# A minibinder for an Aha1 family protein

A lone arginine projects from a helix at this binding site, among aromatic side chains and many acidic ones. The target is an Activator of Hsp90 ATPase 1 family protein from Actinomycetes, possibly a single domain of it.

Target sequence: MTKREPTGRVAATAAGRALLLERYFDADIDEVWASITESDRTARWFGRWTGTPGVGAEVMVTMGFEEGSPTMPMTITACEPPRRLCLQATDEYGEWNLEVLIDRDGERTRLTFLHHLGAGTDPGETGPGWEFYLDALVAAEAGRSLPDFDEGYFPGMVAYYRGE

Starting binder, 86 residues: GSSFNPFNQYFQRFIKPVIRRLYRQGIYSPFDYLANLSSKEIHEKLMSDPEFRKELYDFLASKLTDPDELYALTSSMKIIAERAAQ

Folding the sequences together gives this model.
């Protein structure tokens, strides 16, 4: 009966609603940037990727923590090292507009993750997933074992993100 | 096939694990085969077959006791049913 507390929220932005989560690292900004941009680092918590990176470029991400390790094309829509990365993905059900911001918060590095929600996107399904992946990022950076998605994320956080 | 849909977390992270858990506990059902289907296949069946949707819901609702699991089941099935009606 493991219970995890959600850390994020659904927020209003100028562009509409966004799922917003934050994580903190003792590592410097450049180290956190490497963890979210270098393929052998992203493989540890999210997915290995291939392709030639650059704004406007499509990279192929192998989602190793999803069933079947599917490959997902993602377009880099902004890249301002070491502080801002935006990605877009499209599937048969809609678009994914993701934004990562990295800044200094005192002696720690803060990563702010935004998933800009479309009209049909259900925060109850996506919020718990991003809670897991960002916890996995923190664990990978610390050299710790990754969390178990089956414990405390889905379904336990669904009501929080659906606003119940 | 060829497409991954992050939207399918409900099946991968909840429905299939619940079916596998019930199976390990000795609770068998006509739905056990769903653990061997892709999340896309399960989603398509739920969208196209309201009787299957009801039967799966009734079975799982009768076996689950965790309020968070029951809420996720009920609210997600409602969303699927609403989308299927469009």
């Amino acid at each position: 009966m493991t219970k995890r507390e959600p850390t994020g929220r659904v927020a209003a932005t100028a562009a509409g609603r966004a799922l917003l989560l934050e994580r903190y690292f003792d590592a410097d900004i450049d180290e956190v940037w490497a963890s979210i941009t270098e393929s052998d680092r992203t493989a540890r918590w999210f997915g290995r990727w291939t392709g030639t990176p650059g704004v406007g470029a499509e990279v192929m991400v192998t989602m190793g923590f999803e069933e079947g390790s599917p490959t997902m094309p993602m377009t880099i829509t902004a890249c301002e090292p070491p502080r801002r990365l935006c990605l877009q993905a499209t599937d048969e059900y809609g678009e994914w507009n993701l934004e990562v911001l990295i800044d200094r918060d005192g002696e720690r590095t803060r990563l702010t993750f935004l998933h800009h929600l479309g009209a049909g996107t259900d925060p109850g399904e996506t919020g718990p997933g991003w809670e897991f992946y960002l916890d996995a990022l923190v664990a990978a950076e610390a050299g710790r074992s990754l969390p178990d998605f089956d414990e405390g994320y889905f379904p336990g956080m669904v009501a929080y993100y659906r606003g119940e | 096939g060829s497409s991954f849909n992050p939207f399918n977390q409900y099946f991968q992270r909840f429905i299939k694990p619940v079916i596998r858990r019930l199976y390990r506990q000795g609770i068998y059902s006509p739905f056990d085969y769903l653990a061997n289907l892709s999340s896309k296949e399960i989603h398509e069946k739920l969208m196209s077959d309201p009787e299957f949707r009801k039967e799966l819901y009734d079975f799982l609702a009768s076996k689950l006791t965790d309020p968070d699991e029951l809420y996720a089941l009920t609210s997600s099935m409602k969303i699927i049913a609403e989308r299927a009606a469009q």

All structures here are models, and every effect on binding is predicted rather than measured. Each candidate carries one or two replacements in the binder and is compared with the parent sequence, the best design up to that point.

## The N-terminal loop and first helix

Asn5Ser with Lys16Tyr gives a predicted loss. In the parent sequence, Asn5 rests against target Tyr93 and Lys16 forms a salt bridge with target Glu67. The candidate has no reliable pose. Losing the charge pair may matter, but the two replacements cannot be separated.

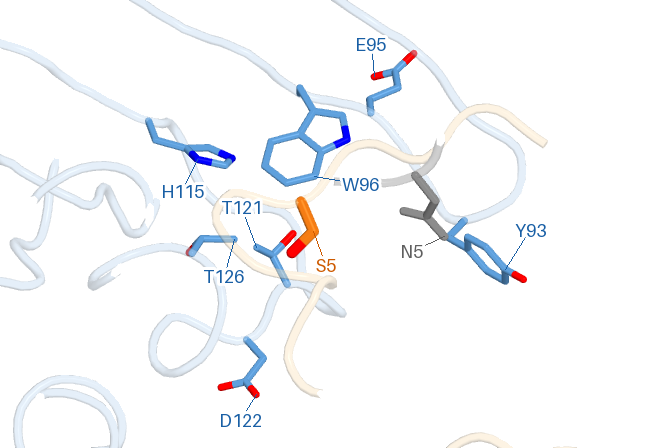
Asn5Ser, overlaid on the parent pose near target Tyr93 and Trp96, with the old side chain gray, the new one orange and target residues blue. Dashes in these pictures mark polar contacts in a single prediction; the text follows the consensus of the predictions, so the two can differ.

With Pro6Val and Arg13Ile, computed binding goes down and the placement becomes uncertain. Pro6 has no lasting contact here, whereas Arg13 hydrogen-bonds to the backbone of target Phe65 and lies against Phe149 and Phe154. Isoleucine has neither that reach nor a side-chain donor.

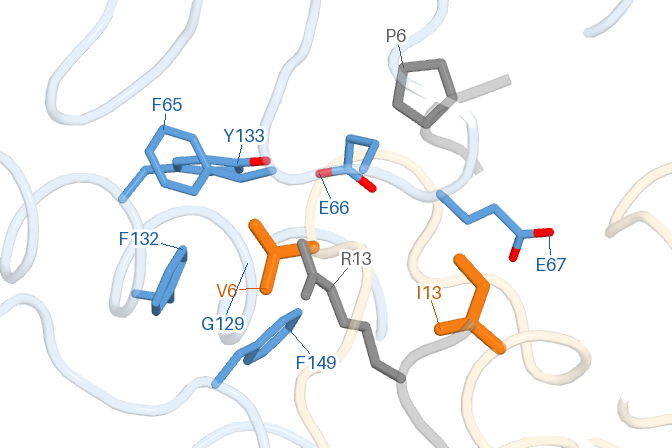
Pro6Val and Arg13Ile, overlaid on the parent pose near target Phe65, Glu66 and Phe149.

Arg13Leu with Phe14Val makes a poorer predicted binder, again without a dependable pose. Arginine's hydrogen bond is given up, along with the ring that Phe14 sets against target Pro155. Either could contribute.

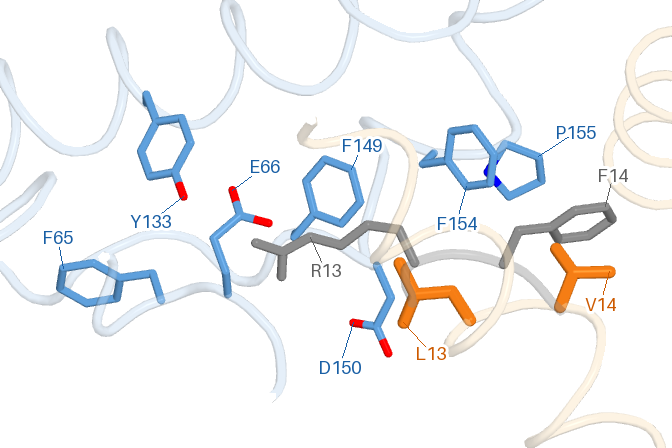
Arg13Leu and Phe14Val with target Phe65, Phe149, Phe154 and Pro155.

## The fifth helix beside target Pro155

Glu69Pro with Tyr71Trp brings a large predicted loss. Binder Glu69 lies on target Pro155, while Tyr71 covers target Val158 and Ala159 and hydrogen-bonds to Glu164. No convincing pose remains. Proline may disturb the helix, or tryptophan may be too bulky.

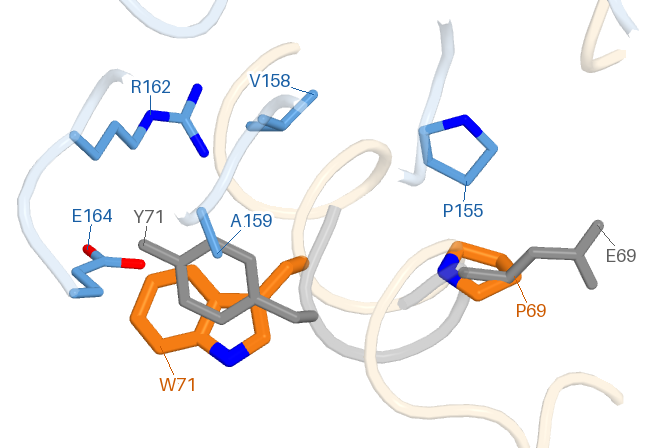
Glu69Pro and Tyr71Trp with target Pro155, Val158, Ala159 and Glu164.

## Where the loop meets the first helix

Phe7Leu leaves computed binding about the same, and the parent sequence is kept. Phe7 only grazes target Asp122 and Glu125, and leucine grazes Glu125. In this pose the ring appears to contribute little.

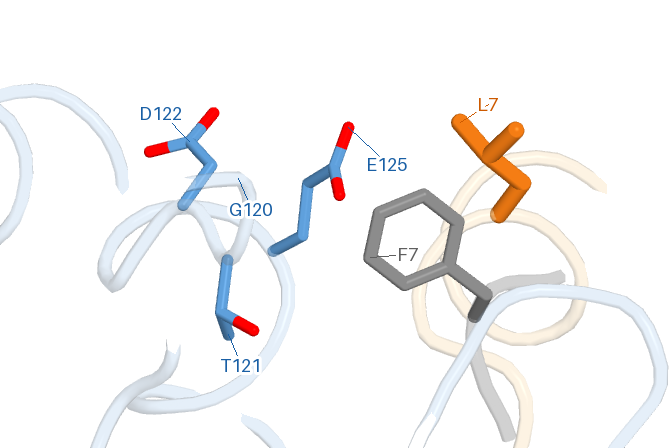
Phe7Leu with target Asp122 and Glu125.

Gln12Tyr produces a large predicted gain and becomes part of the parent sequence. Gln12 lies against target Glu66 and Glu67 and hydrogen-bonds to the latter's backbone, yet tyrosine makes no persistent target contact. Instead, the binder shifts. Its Phe4, Asn5 and Gln9 lose their respective contacts with target Met72, Tyr93 and Glu66, while Pro6 reaches target Glu66 and Phe7 settles against target Trp96 and Thr126. The benefit probably comes from this reseating, though the contacts do not show why tyrosine prompts it.

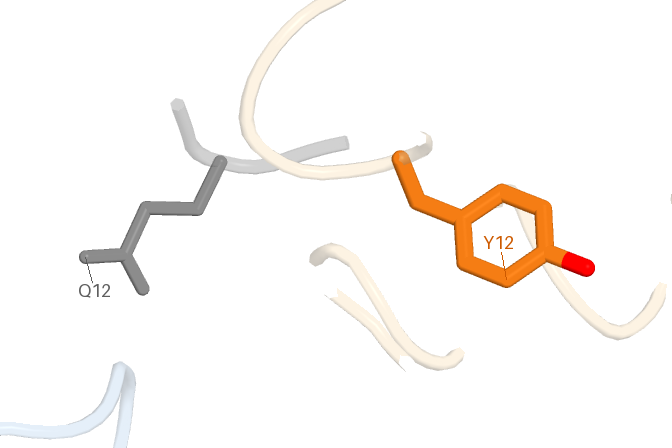
Gln12Tyr, with the old binder overlaid on the new pose and no target residue near enough to draw.

The Pro6Asn candidate is predicted to bind much worse. Proline now fits against target Glu66 and Pro70, whereas asparagine meets target Tyr93, and binder Phe7 loses target Thr126 and Gly129. Proline's rigidity may hold the loop so that the neighboring ring stays seated.

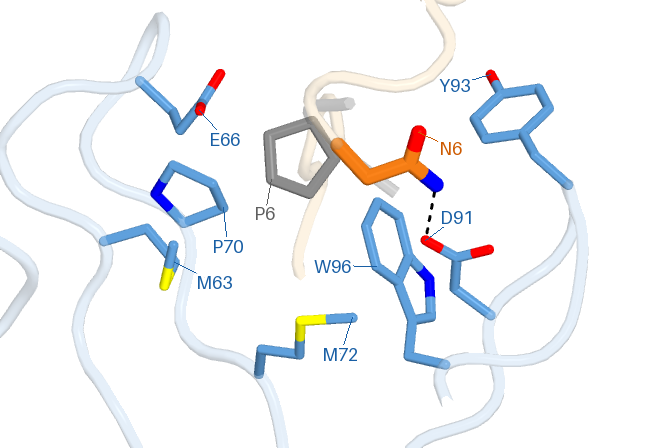
Pro6Asn with target Glu66, Pro70 and Tyr93.

## Polar contacts around the site

Computed binding falls steeply with Ser39Asp and Ser75Ala. Ser39, in the binder's third helix, hydrogen-bonds to target Glu67, and Ser75 to target Arg162. Aspartate would bring like charges together, and alanine has no hydroxyl. With both changed and no trustworthy pose, neither can be singled out.

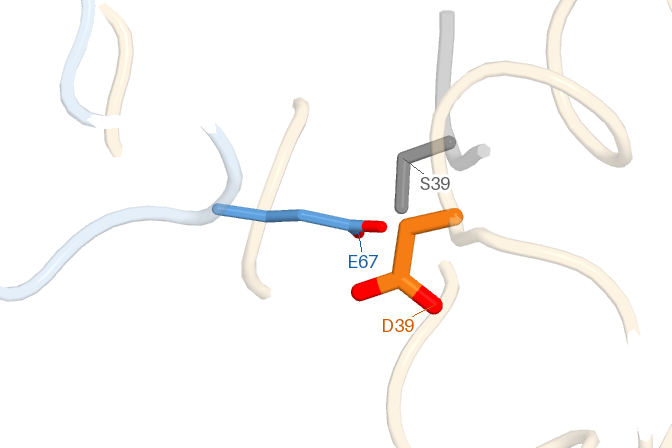
Ser39Asp with target Glu67.

Asn5Asp makes essentially no predicted difference and is not retained. Asn5 sits against target Asp91 and Trp96; aspartate merely brushes target Tyr93, while binder Gln9 regains its hydrogen bond to target Glu66. That exchange may explain the tolerance.

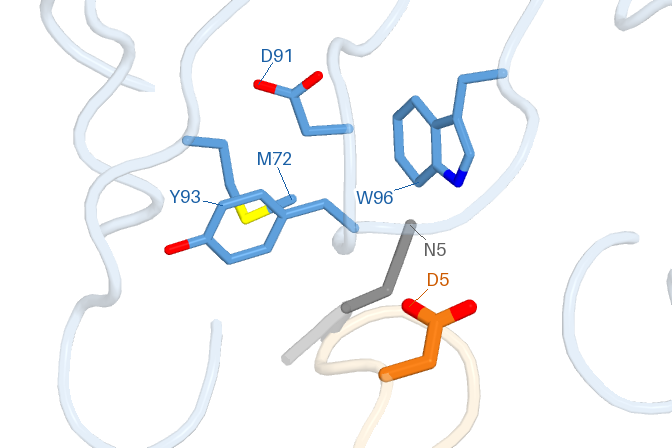
Asn5Asp with target Asp91, Tyr93 and Trp96.

## The surface around target Arg162

Ser75Tyr yields a much poorer predicted binder. Tyrosine trades serine's hydrogen bond to target Arg162 for one to Asp122, and touches Gly124, Val158 and Arg162. Elsewhere, binder Phe7 loses target Thr126, Gly129 and Tyr133. The larger side chain seems to add local contact at the expense of a more valuable fit.

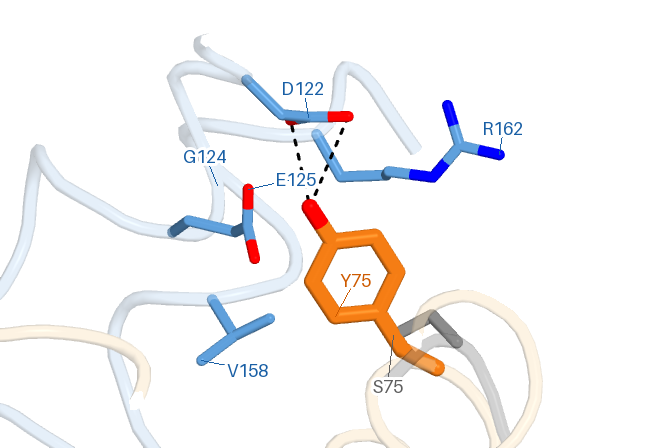
Ser75Tyr with target Asp122, Gly124, Val158 and Arg162.

Ile79Tyr results in a predicted loss. Isoleucine leans on target Arg162, but tyrosine lies against Asp122. Binder Phe7 also exchanges target Thr126 and Gly129 for Phe46 and Met63, suggesting that the effect spreads across the interface.

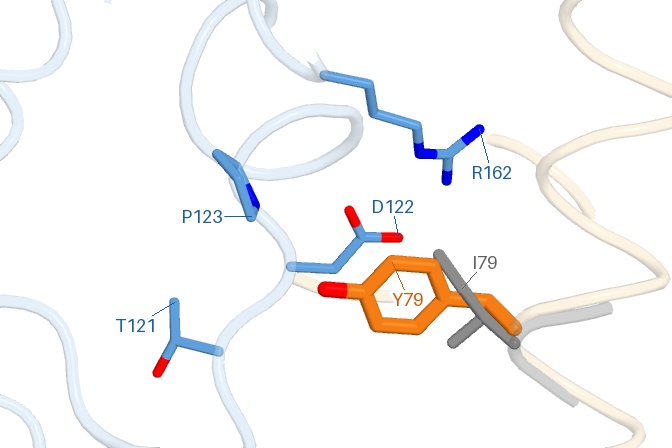
Ile79Tyr with target Asp122 and Arg162.

## The aromatic pocket and its surroundings

Ser2Met with Phe7Lys is predicted to bind far worse. Ser2 hardly reaches target Glu92, and methionine finds target Met72. Phe7 nestles among target Trp96, Thr126, Gly129, Trp130 and Tyr133, but lysine holds no stable contact and the pose moves. A charge is plausibly ill suited to this largely nonpolar pocket, although its effect is not isolated.

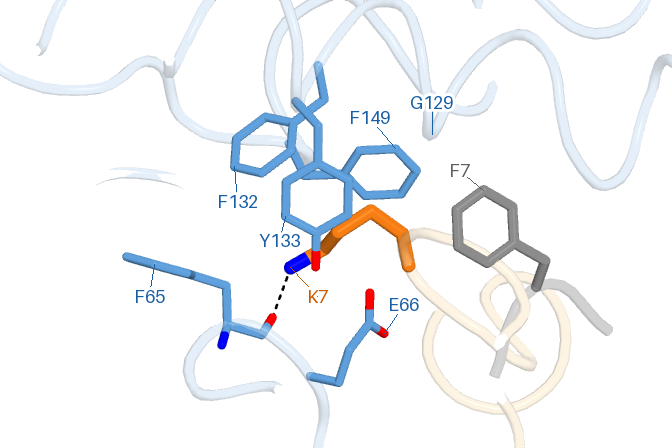
Phe7Lys, with the old binder overlaid on the new pose, near target Phe65, Gly129, Tyr133 and Phe149.

With Tyr71Val, computed binding holds roughly level, so tyrosine stays. Its ring spans target Val158, Ala159 and Arg162, while valine touches Ala159 and Glu164. An aromatic group appears dispensable at this edge.

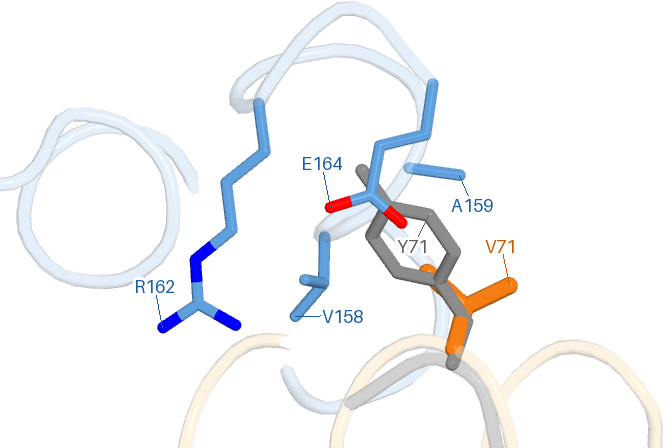
Tyr71Val with target Val158, Ala159, Arg162 and Glu164.

Ile79Asp causes a large predicted loss. Aspartate gives up isoleucine's packing on target Arg162 and ends up close to target Asp122. Repulsion probably adds to the cost of the lost packing; a nearby arginine does not guarantee a salt bridge.

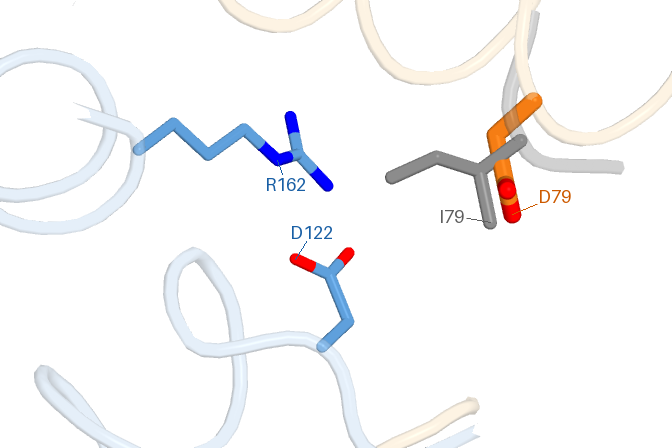
Ile79Asp with target Asp122 and Arg162.

For Phe11Ile, computed binding drops sharply. Phe11 rests on target Phe154, and its backbone hydrogen-bonds to target Glu125. Isoleucine keeps neither contact, and binder Phe7 loses target Thr126 and Gly129. The flat ring may position this whole stretch of binder in a way that a branched side chain cannot.

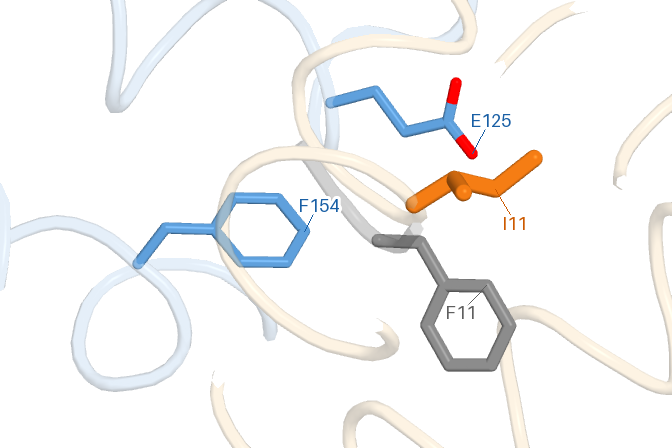
Phe11Ile with target Glu125 and Phe154.

Phe7Leu with Phe14Asn gives a far poorer predicted binder that cannot be placed with confidence. One replacement removes the ring in the target's Trp96 pocket, the other the ring on target Phe154 and Pro155. Phe7Leu was neutral before the pose shifted, but Phe7 now has different partners, so the loss cannot be assigned to Phe14Asn alone.

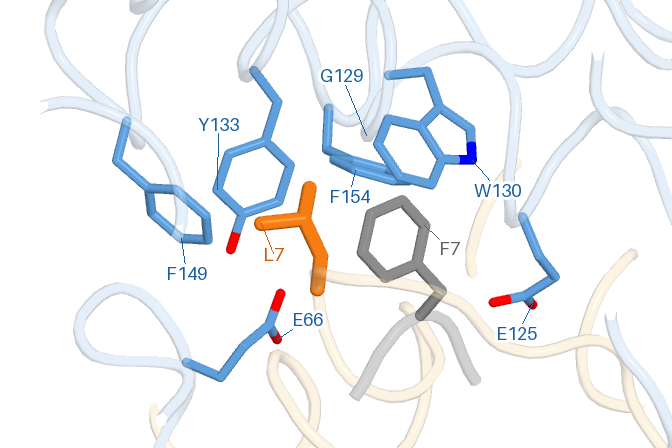
Phe7Leu with target Gly129, Trp130, Tyr133 and Phe154.

## The rim around target Phe154

Glu69Met leads to a large predicted loss. Glutamate only skims target Pro155, whereas methionine presses against both Phe154 and Pro155. The pose shifts: binder Phe7 loses target Tyr133, and binder Tyr10 loses target Glu66 and Glu125. The added nonpolar contact may pull the binder out of its better alignment.

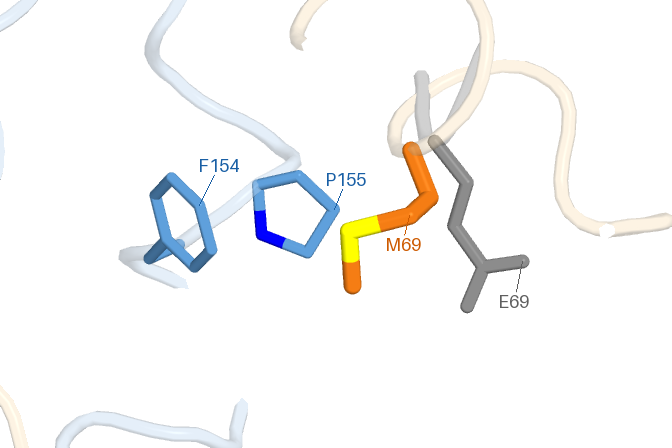
Glu69Met with target Phe154 and Pro155.

Phe4Leu with Pro17Arg is predicted to bind better, and both replacements enter the parent sequence. Neither original residue has a sustained target contact. Leu4 now lies against target Glu92, while Arg17 forms a salt bridge with target Asp150 and hydrogen-bonds to the backbone of Phe154. Binder Asn5 and Asn8 also gain hydrogen bonds to target Glu92. Arginine's reach and charge suit this acidic rim, but the credit belongs to the pair.

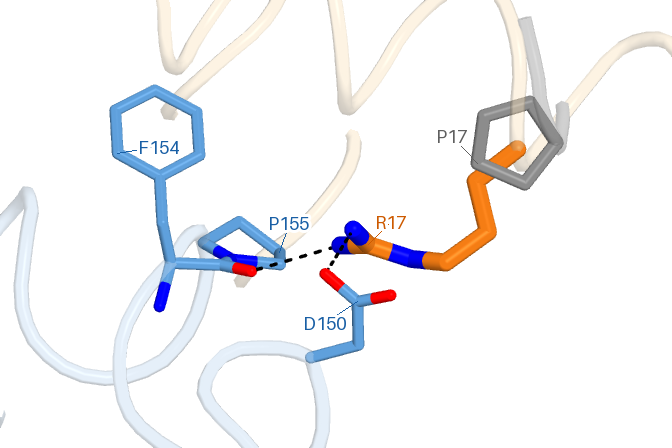
Pro17Arg with target Asp150, Phe154 and Pro155.

## What the target asks of a binder

The best design combines Phe4Leu, Gln12Tyr and Pro17Arg. It is a far better predicted binder than the starting design, and its interface is modeled with confidence.

Final sequence: GSSLNPFNQYFYRFIKRVIRRLYRQGIYSPFDYLANLSSKEIHEKLMSDPEFRKELYDFLASKLTDPDELYALTSSMKIIAERAAQ

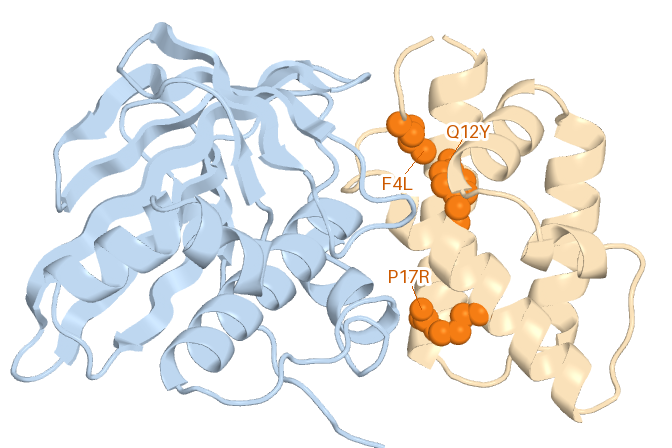
The final complex, with the target pale blue, the binder pale orange and side chains that differ from the start as orange spheres.

The predictions favor an aromatic core on the binder: Phe7 in the pocket lined by target Trp96, Trp130 and Tyr133, with Tyr10, Phe11 and Phe14 gathered around target Phe154. Proline at position 6 and tyrosine at position 12 appear to support that arrangement, the latter indirectly.

Around the core, the best model pairs positive side chains with target acids: Arg13 with Glu66 and Asp150, Lys16 with Glu67, and Arg17 with Asp150. Small hydroxyl groups supply hydrogen bonds, from binder Ser39 to target Glu67 and from binder Ser75 and Ser76 to target Arg162, against which binder Ile79 also rests. Positions 5 and 71 allow some variation.

The predictions disfavor tyrosine at binder positions 75 and 79, an acid at 79 and methionine at 69. Paired replacements also caution against lysine at 7 and aspartate at 39. Above all, they favor keeping Phe7 seated, since several candidates that add contacts elsewhere disturb it and lose computed binding.